Interviewer: The target is an HTH cro/C1-type domain-containing protein: METFEKNLKALRKSRNLSLQELATRLNKNYNVKFSKTSIDRWERGESSPSMDHASALAHFFGISLDELSGIKEMKEKEPITLAAHLEGELKQEDVDYIMSLIDRFKKEDK

The starting antibody Fv, numbered sequentially along each chain, is: VH: EVQLQESGPSLVKPSQTLSLTCSVTGDSVTSNAWNWIRKFPGNKLEYMGYINLYGGTEYNPSLESRISITRDTSKNQYYLQLNSVTTEDTATYFCAREDIIIGMDYWGQGTTLTVSS VL: QAVVTQESALTTSPGETVTLTCRSSTGAVGDGDDVNWVQEKPDHLFTGLIGGTSNRFPGVPARFSGSLIGDKAALTITGAQTEDEAIYFCALLLSNVYVFGGGTKLTVL

Modelled complex:
Amino acid sequence: METFEKNLKALRKSRNLSLQELATRLNKNYNVKFSKTSIDRWERGESSPSMDHASALAHFFGISLDELSGIKEMKEKEPITLAAHLEGELKQEDVDYIMSLIDRFKKEDK
Amino acid sequence: EVQLQESGPSLVKPSQTLSLTCSVTGDSVTSNAWNWIRKFPGNKLEYMGYINLYGGTEYNPSLESRISITRDTSKNQYYLQLNSVTTEDTATYFCAREDIIIGMDYWGQGTTLTVSS
Amino acid sequence: QAVVTQESALTTSPGETVTLTCRSSTGAVGDGDDVNWVQEKPDHLFTGLIGGTSNRFPGVPARFSGSLIGDKAALTITGAQTEDEAIYFCALLLSNVYVFGGGTKLTVL
């Protein structure tokens, strides 16, 4: 089973980026601020990124937010029905709420 | 293949505003960050600034009062404006792409600007 | 004002290994400085070689490598070739803007 924490770490390492290098690249290219400390906590599962941070990460790595979160399987790995497991444990209204936040932040980014 | 081409005047008088265009093919100006760098006589490079994927800019502090970097996404171009030029601004000006993941990969051929009365 | 320092010139021979260095006046060069190495050949032909300290750009020959050595960034050419004769610049990302070194002229005889 792939989780957001594991996916983020795998993506960072696949690009040969340290925590500090990833923060540096994100801060130059996006209008949301990142720190080495925040990325480290996210990778260890000690906290979760905001929607703005998650959207920037997904864009940076060239994947969907569903792929980053582990709801949808990434192309490079065996199909894992993580989204089906999470859907069984998360209510649909919680998923819908998360997606509506993403849409709201995209609109406000004009 | 990504290509960058600088264009603009080759001669500008002191106190005038320099305006340069970088035309980009093979990539979108909204997909990466875009830099301006200049090379002085004597081979010194000076980083001038960048515009990022969303139009945010950062400038070399030594130029901050005089510089503006903008873009036109419909023309796939970005621009350098440098106000109040002096003979010390005589240089070859380059635009350069900065791949969001790894750094400065593609450069233009440069355009030489002389500031003289 | 930060100053980035490189050797002014180095000479090597085909097949030899040569290392160019890049030092910062602000302290040790680290992975947060986003080191870039750029090659300049005659007529202002600039080509990116390495970004993020050690990441070769696509199409850059494997003989080029980047690293941190002690307090400095380093560009190593393992098995130098005559076409590697060029000027090499490093750039450090300091406070969201790059600062270039003075460049190293590499001669391959």

All structures and binding changes here come from computational prediction, not measurement.

What does VH L53G do?

Designer: Predicted affinity decreases sharply. The leucine in CDR-H2 rests against target N29 and Y30, and with glycine the model cannot place the antibody reliably. Losing that nonpolar surface, or loosening the loop, may be responsible.

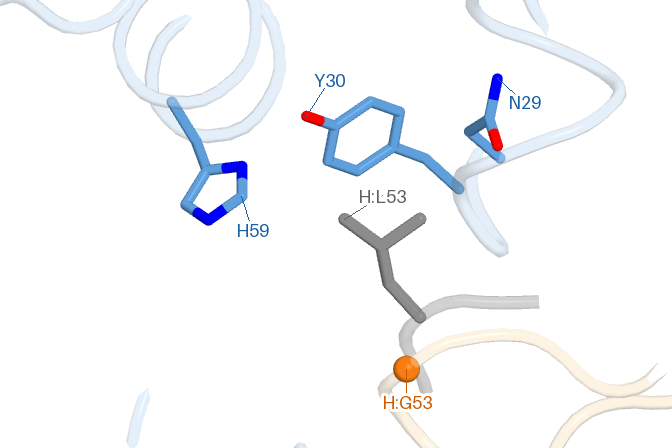
VH L53G overlaid on the earlier pose near target N29, Y30 and H59, with the old side chain gray, the new residue orange and target residues blue. Throughout, dashed lines are the polar contacts of just the one model drawn; the text counts only contacts that most of the models share.

Interviewer: And VH I100D with VL D31H?

Designer: This mutant scores far below the start, with no dependable pose. VH I100 in CDR-H3 normally touches target N29 and F60, while VL D31 in CDR-L1 hydrogen-bonds to target S18. Charge may be unwelcome beside the phenylalanine, but either mutation could be responsible.

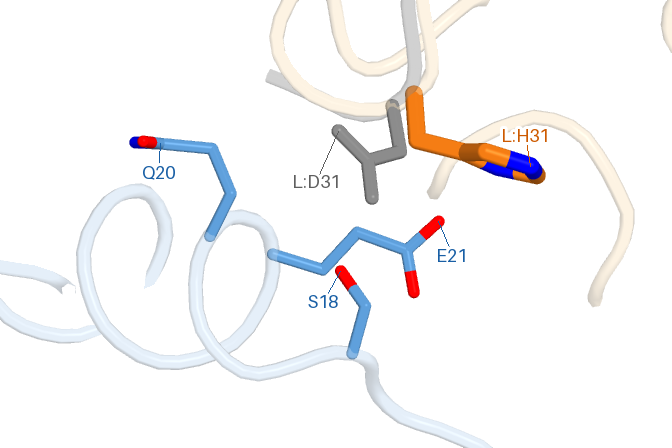
VL D31H overlaid on the earlier pose near target S18, Q20 and E21.

Interviewer: What about VH I101D with VL D34Y?

Designer: Predicted affinity increases, making this the running best. VH 101 trades contact with target F60 for a salt bridge to R15. VL 34 gives up its salt bridge to target R25, but the tyrosine spreads across E21, T24 and R25. VL T53 gains hydrogen bonds to target E21, though VH E98 loses its salt bridge to target K28.

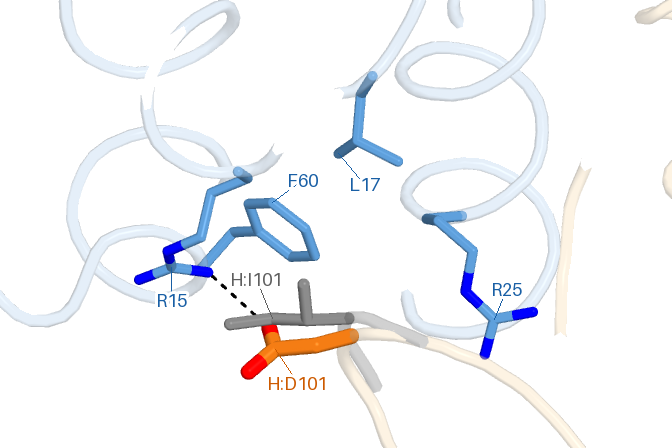
VH I101D with target R15, L17, R25 and F60.

Interviewer: How does VH Y54D fare on that background?

Designer: It is predicted to be very harmful, and the binding geometry becomes uncertain. The CDR-H2 tyrosine lies against target Y30, an aromatic contact that a small, charged aspartate may not replace in this setting.

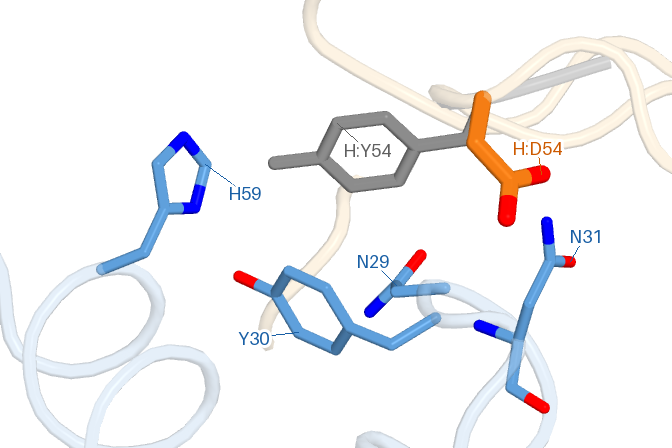
VH Y54D overlaid on the earlier pose near target N29, Y30, N31 and H59.

Interviewer: Suppose it comes as VH L53I/Y54D/D101I?

Designer: That scores above the running best and replaces it. VH I53 keeps the leucine's contacts, reaches target H59 and forms a backbone hydrogen bond with N29. VH D54 touches target Y30 and bonds to the N31 backbone. Restored VH I101 swaps the salt bridge for packing against target R15 and F60. The aspartate's effect apparently depends on context, though no single mutation can take the credit.

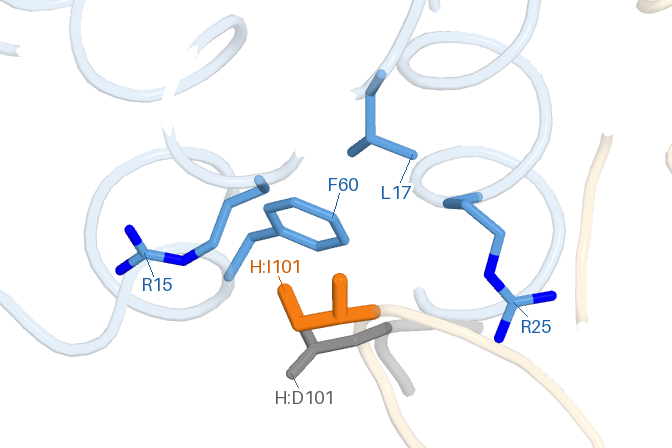
VH D101I with target R15, L17, R25 and F60.

Interviewer: What happens with VH E98D?

Designer: It is predicted to be helpful and is carried forward. In CDR-H3, the glutamate forms a salt bridge only to target R25, whereas aspartate pairs with both R25 and K28. VH N35 also gains a hydrogen bond to that lysine. The shorter side chain probably positions its charge better between the two.

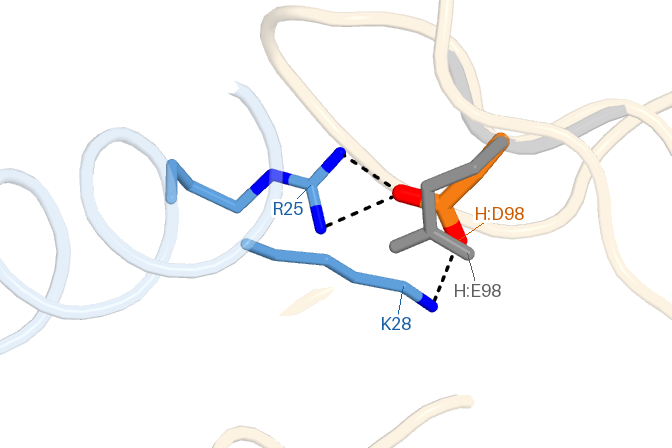
VH E98D with target R25 and K28, the old binder overlaid on the new pose.

Interviewer: And VH D99E/I101V with VL N96E?

Designer: Predicted affinity decreases steeply. VH 99 loses its backbone hydrogen bond to target R25, and the smaller VH V101 keeps target F60 but loses R15. The pose shifts, and a new salt bridge from VL E96 to target K33 apparently cannot compensate.

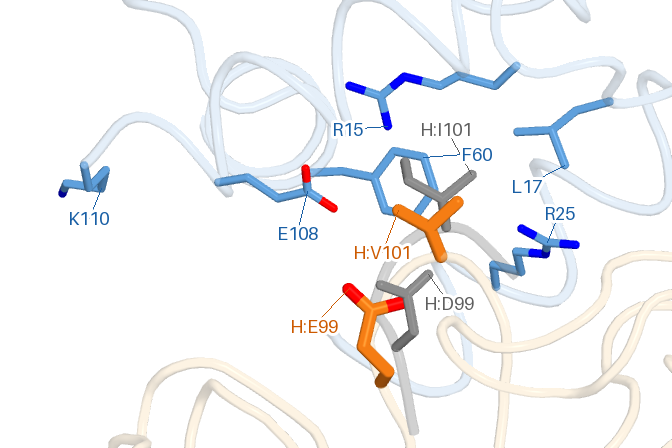
VH I101V and D99E with target R15, L17, R25, F60, E108 and K110.

Interviewer: What of VH D54N/I100F with VL P58R?

Designer: The mutant scores far below the running best. VH N54 and F100 retain the old contacts, the phenylalanine adds target H85, and VL R58 forms a salt bridge to target E87. The contacts don't explain the drop.

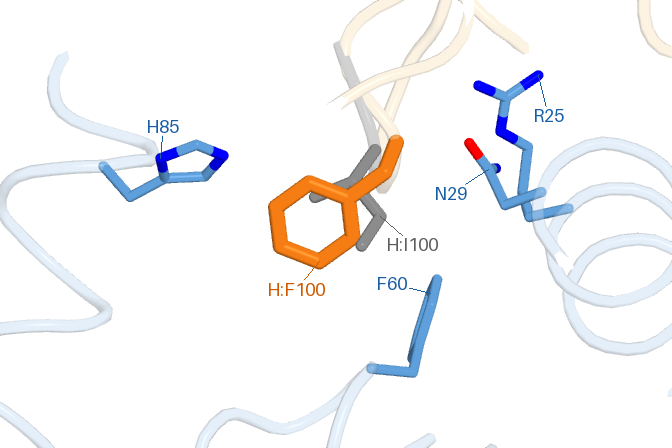
VH I100F with target R25, N29, F60 and H85, the old binder overlaid on the new pose.

Interviewer: How about VH D54W?

Designer: A large decrease in affinity is predicted. Tryptophan still touches target Y30 and bonds to the N29 backbone, but loses N31. VH N35 and Y47 also lose their hydrogen bonds to target K28, suggesting that the bulky ring disturbs the surrounding fit.

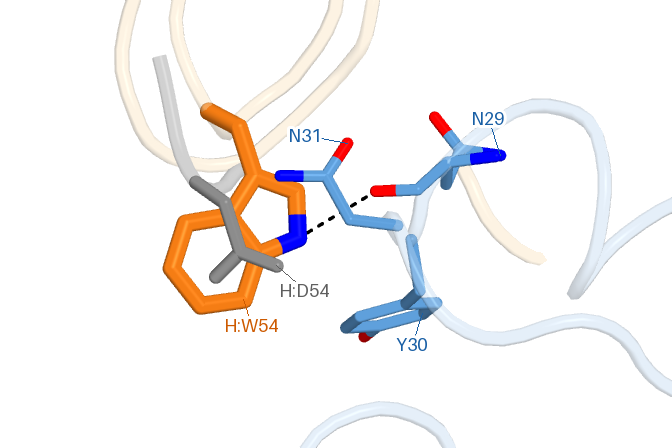
VH D54W with target N29, Y30 and N31.

Interviewer: And VH D98E with VL Y98G?

Designer: Together they are predicted to be very harmful. VH E98 pairs with target K28 but not R25, and the backbone bonds from VH D99 and I100 to R25 disappear. VL Y98 only grazes those two target residues, yet replacing it with glycine may remove support for the loops around them.

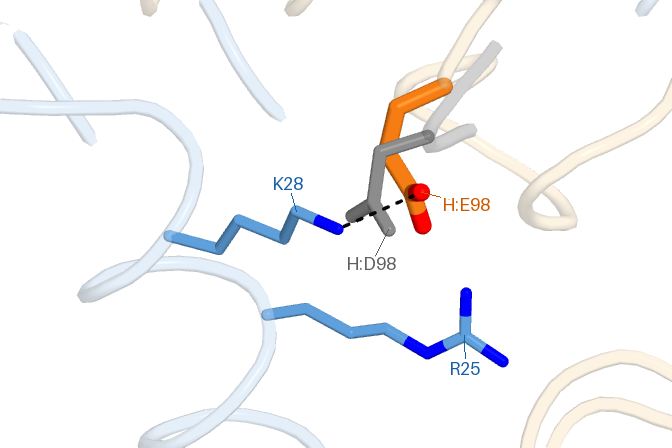
VH D98E with target R25 and K28.

Interviewer: What does VL Y34D do alone?

Designer: Predicted affinity decreases greatly. Aspartate regains the salt bridge to target R25 but gives up the ring's broad contact with E21, T24 and R25. VL T53 loses its bonds to target E21, and VL D31 sits close to that like charge. Covering this helix seems more valuable than the extra ion pair.

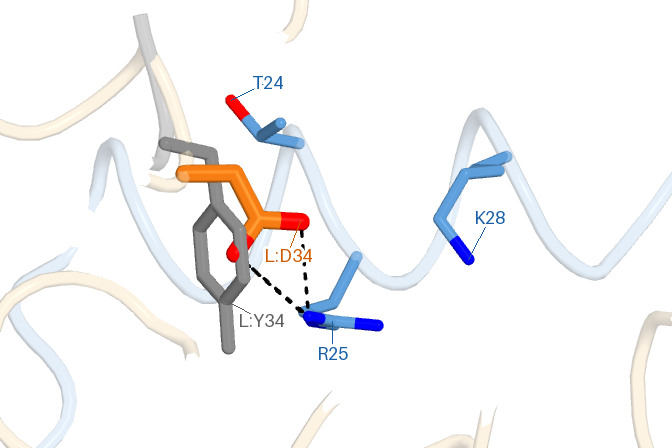
VL Y34D with target T24, R25 and K28, the old binder overlaid on the new pose.

Interviewer: What about VH G56S/I101V with VL Y98F?

Designer: This scores below the running best. VH S56 loses a faint contact with target N31, and VH V101 keeps target R15 and F60 but drops its backbone bond to R25. VL F98 stays peripheral. Target K28 gains other contacts but loses its bonds to VH N35 and Y47, which may contribute.

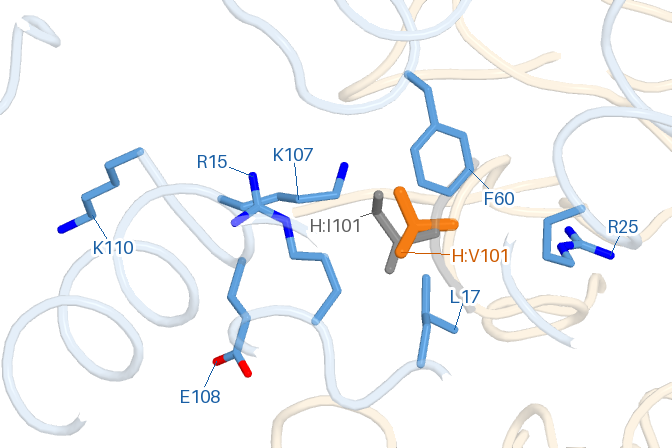
VH I101V with target R15, L17, R25, F60, K107, E108 and K110.

Interviewer: And VH I100H with VL N55M?

Designer: Predicted affinity decreases sharply. VH H100 still touches target N29 and F60 but loses the backbone bonds to R25 and N29. In CDR-L2, methionine cannot reproduce the asparagine's hydrogen bonds to target R15 and N16. The pose moves, and VH D98 loses its salt bridge to target R25.

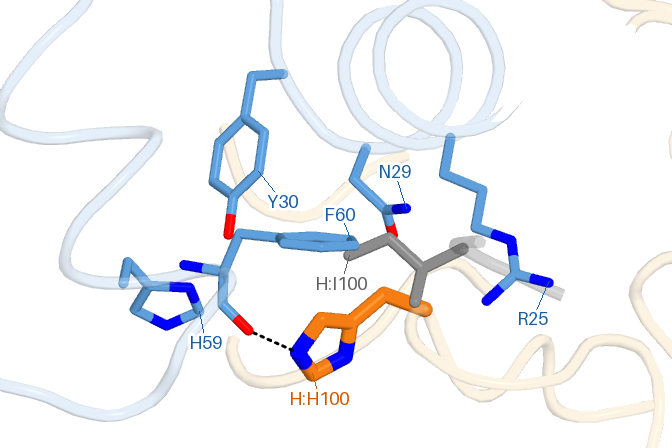
VH I100H with target R25, N29, Y30, H59 and F60.

Interviewer: How does VH N35D/D54R/Y106F compare?

Designer: It is predicted to be harmful. VH D35 in CDR-H1 turns a hydrogen bond to target K28 into a salt bridge, but VH R54 loses target N31, and VH I53 loses its backbone bond to target N29. VH 106 has no lasting target contact either way. The disturbance to CDR-H2 may outweigh the new charge pair.

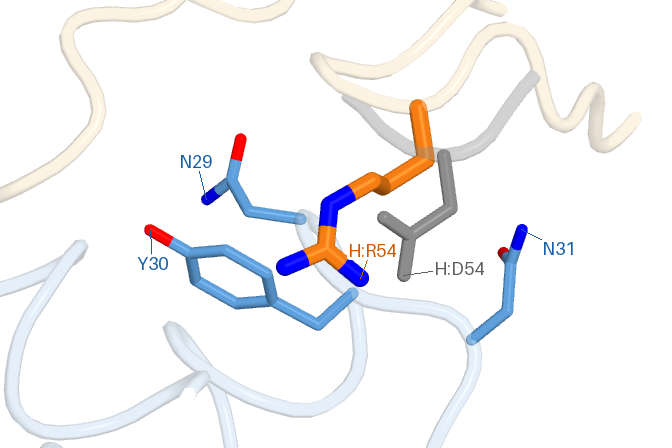
VH D54R with target N29, Y30 and N31.

Interviewer: What happens with VH D98G/D99E/I102G?

Designer: It scores far below the running best, without a trustworthy pose. It removes the carboxylate that pairs with target R25 and K28, alters a residue whose backbone binds R25, and strips a side chain that brushes it. Two glycines may also make CDR-H3 too flexible.

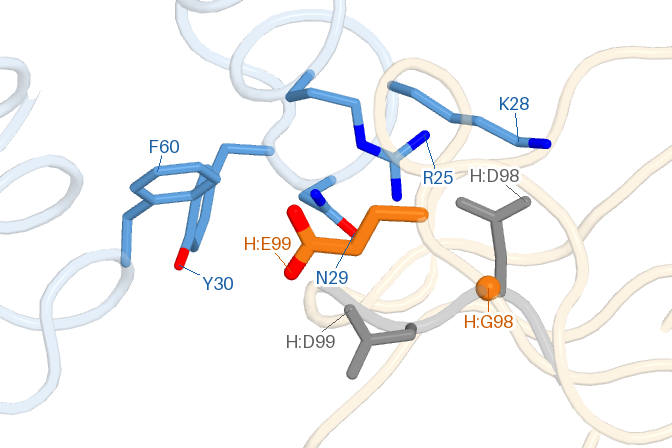
VH D98G and D99E overlaid on the earlier pose near target R25, K28, N29, Y30 and F60.

Interviewer: And VL N55D?

Designer: Predicted affinity decreases substantially. Asparagine hydrogen-bonds to target N16 and the backbone of R15 and N16, while aspartate hardly reaches either residue. Their shapes are similar, so the site probably needs the amide's hydrogen-bond donor.

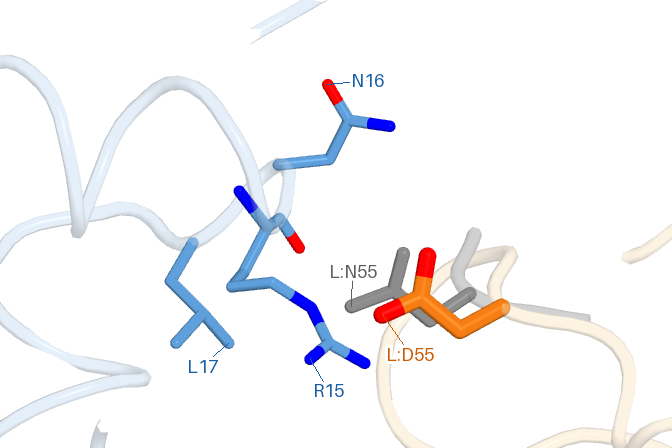
VL N55D with target R15, N16 and L17.

Interviewer: Which design comes out on top?

Designer: The one carrying VH L53I/Y54D/E98D and VL D34Y. It scores far above the start and has a confidently predicted interface: VH: EVQLQESGPSLVKPSQTLSLTCSVTGDSVTSNAWNWIRKFPGNKLEYMGYINIDGGTEYNPSLESRISITRDTSKNQYYLQLNSVTTEDTATYFCARDDIIIGMDYWGQGTTLTVSS VL: QAVVTQESALTTSPGETVTLTCRSSTGAVGDGDYVNWVQEKPDHLFTGLIGGTSNRFPGVPARFSGSLIGDKAALTITGAQTEDEAIYFCALLLSNVYVFGGGTKLTVL

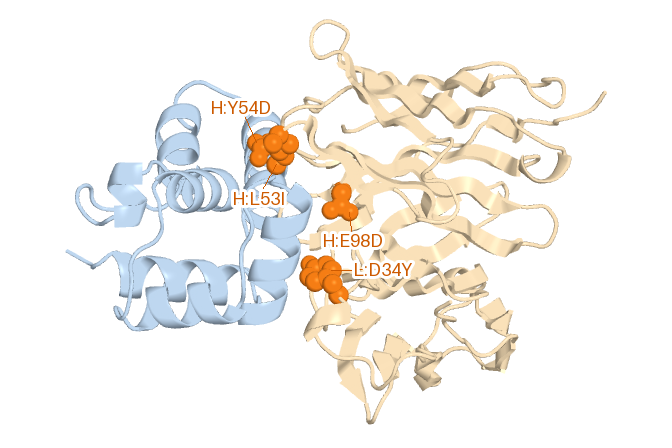
The final complex, with the target pale blue, the binder pale orange and side chains that differ from the start as orange spheres.

Interviewer: What does this target want from a binder?

Designer: The predictions favor a short acidic side chain at VH 98 between target R25 and K28, with VH N35 and Y47 hydrogen-bonding to the lysine and the CDR-H3 backbone holding the arginine. They favor tyrosine at VL 34 across target E21, T24 and R25, and a neutral amide at VL 55 beside target R15 and N16.

The best design also has isoleucines at VH 100 and 101 against target F60, though their substitutions are only assessed in combinations. Around target N29 to N31, it pairs isoleucine at VH 53 with aspartate at VH 54, an aspartate that scores well only alongside other mutations.

The predictions argue against glycine at VH 53, tryptophan at VH 54, aspartate at VL 34 or 55, and changes that disturb the backbone bonds to target R25 and N29. An added salt bridge is not expected to help if it costs the surrounding packing and hydrogen bonds.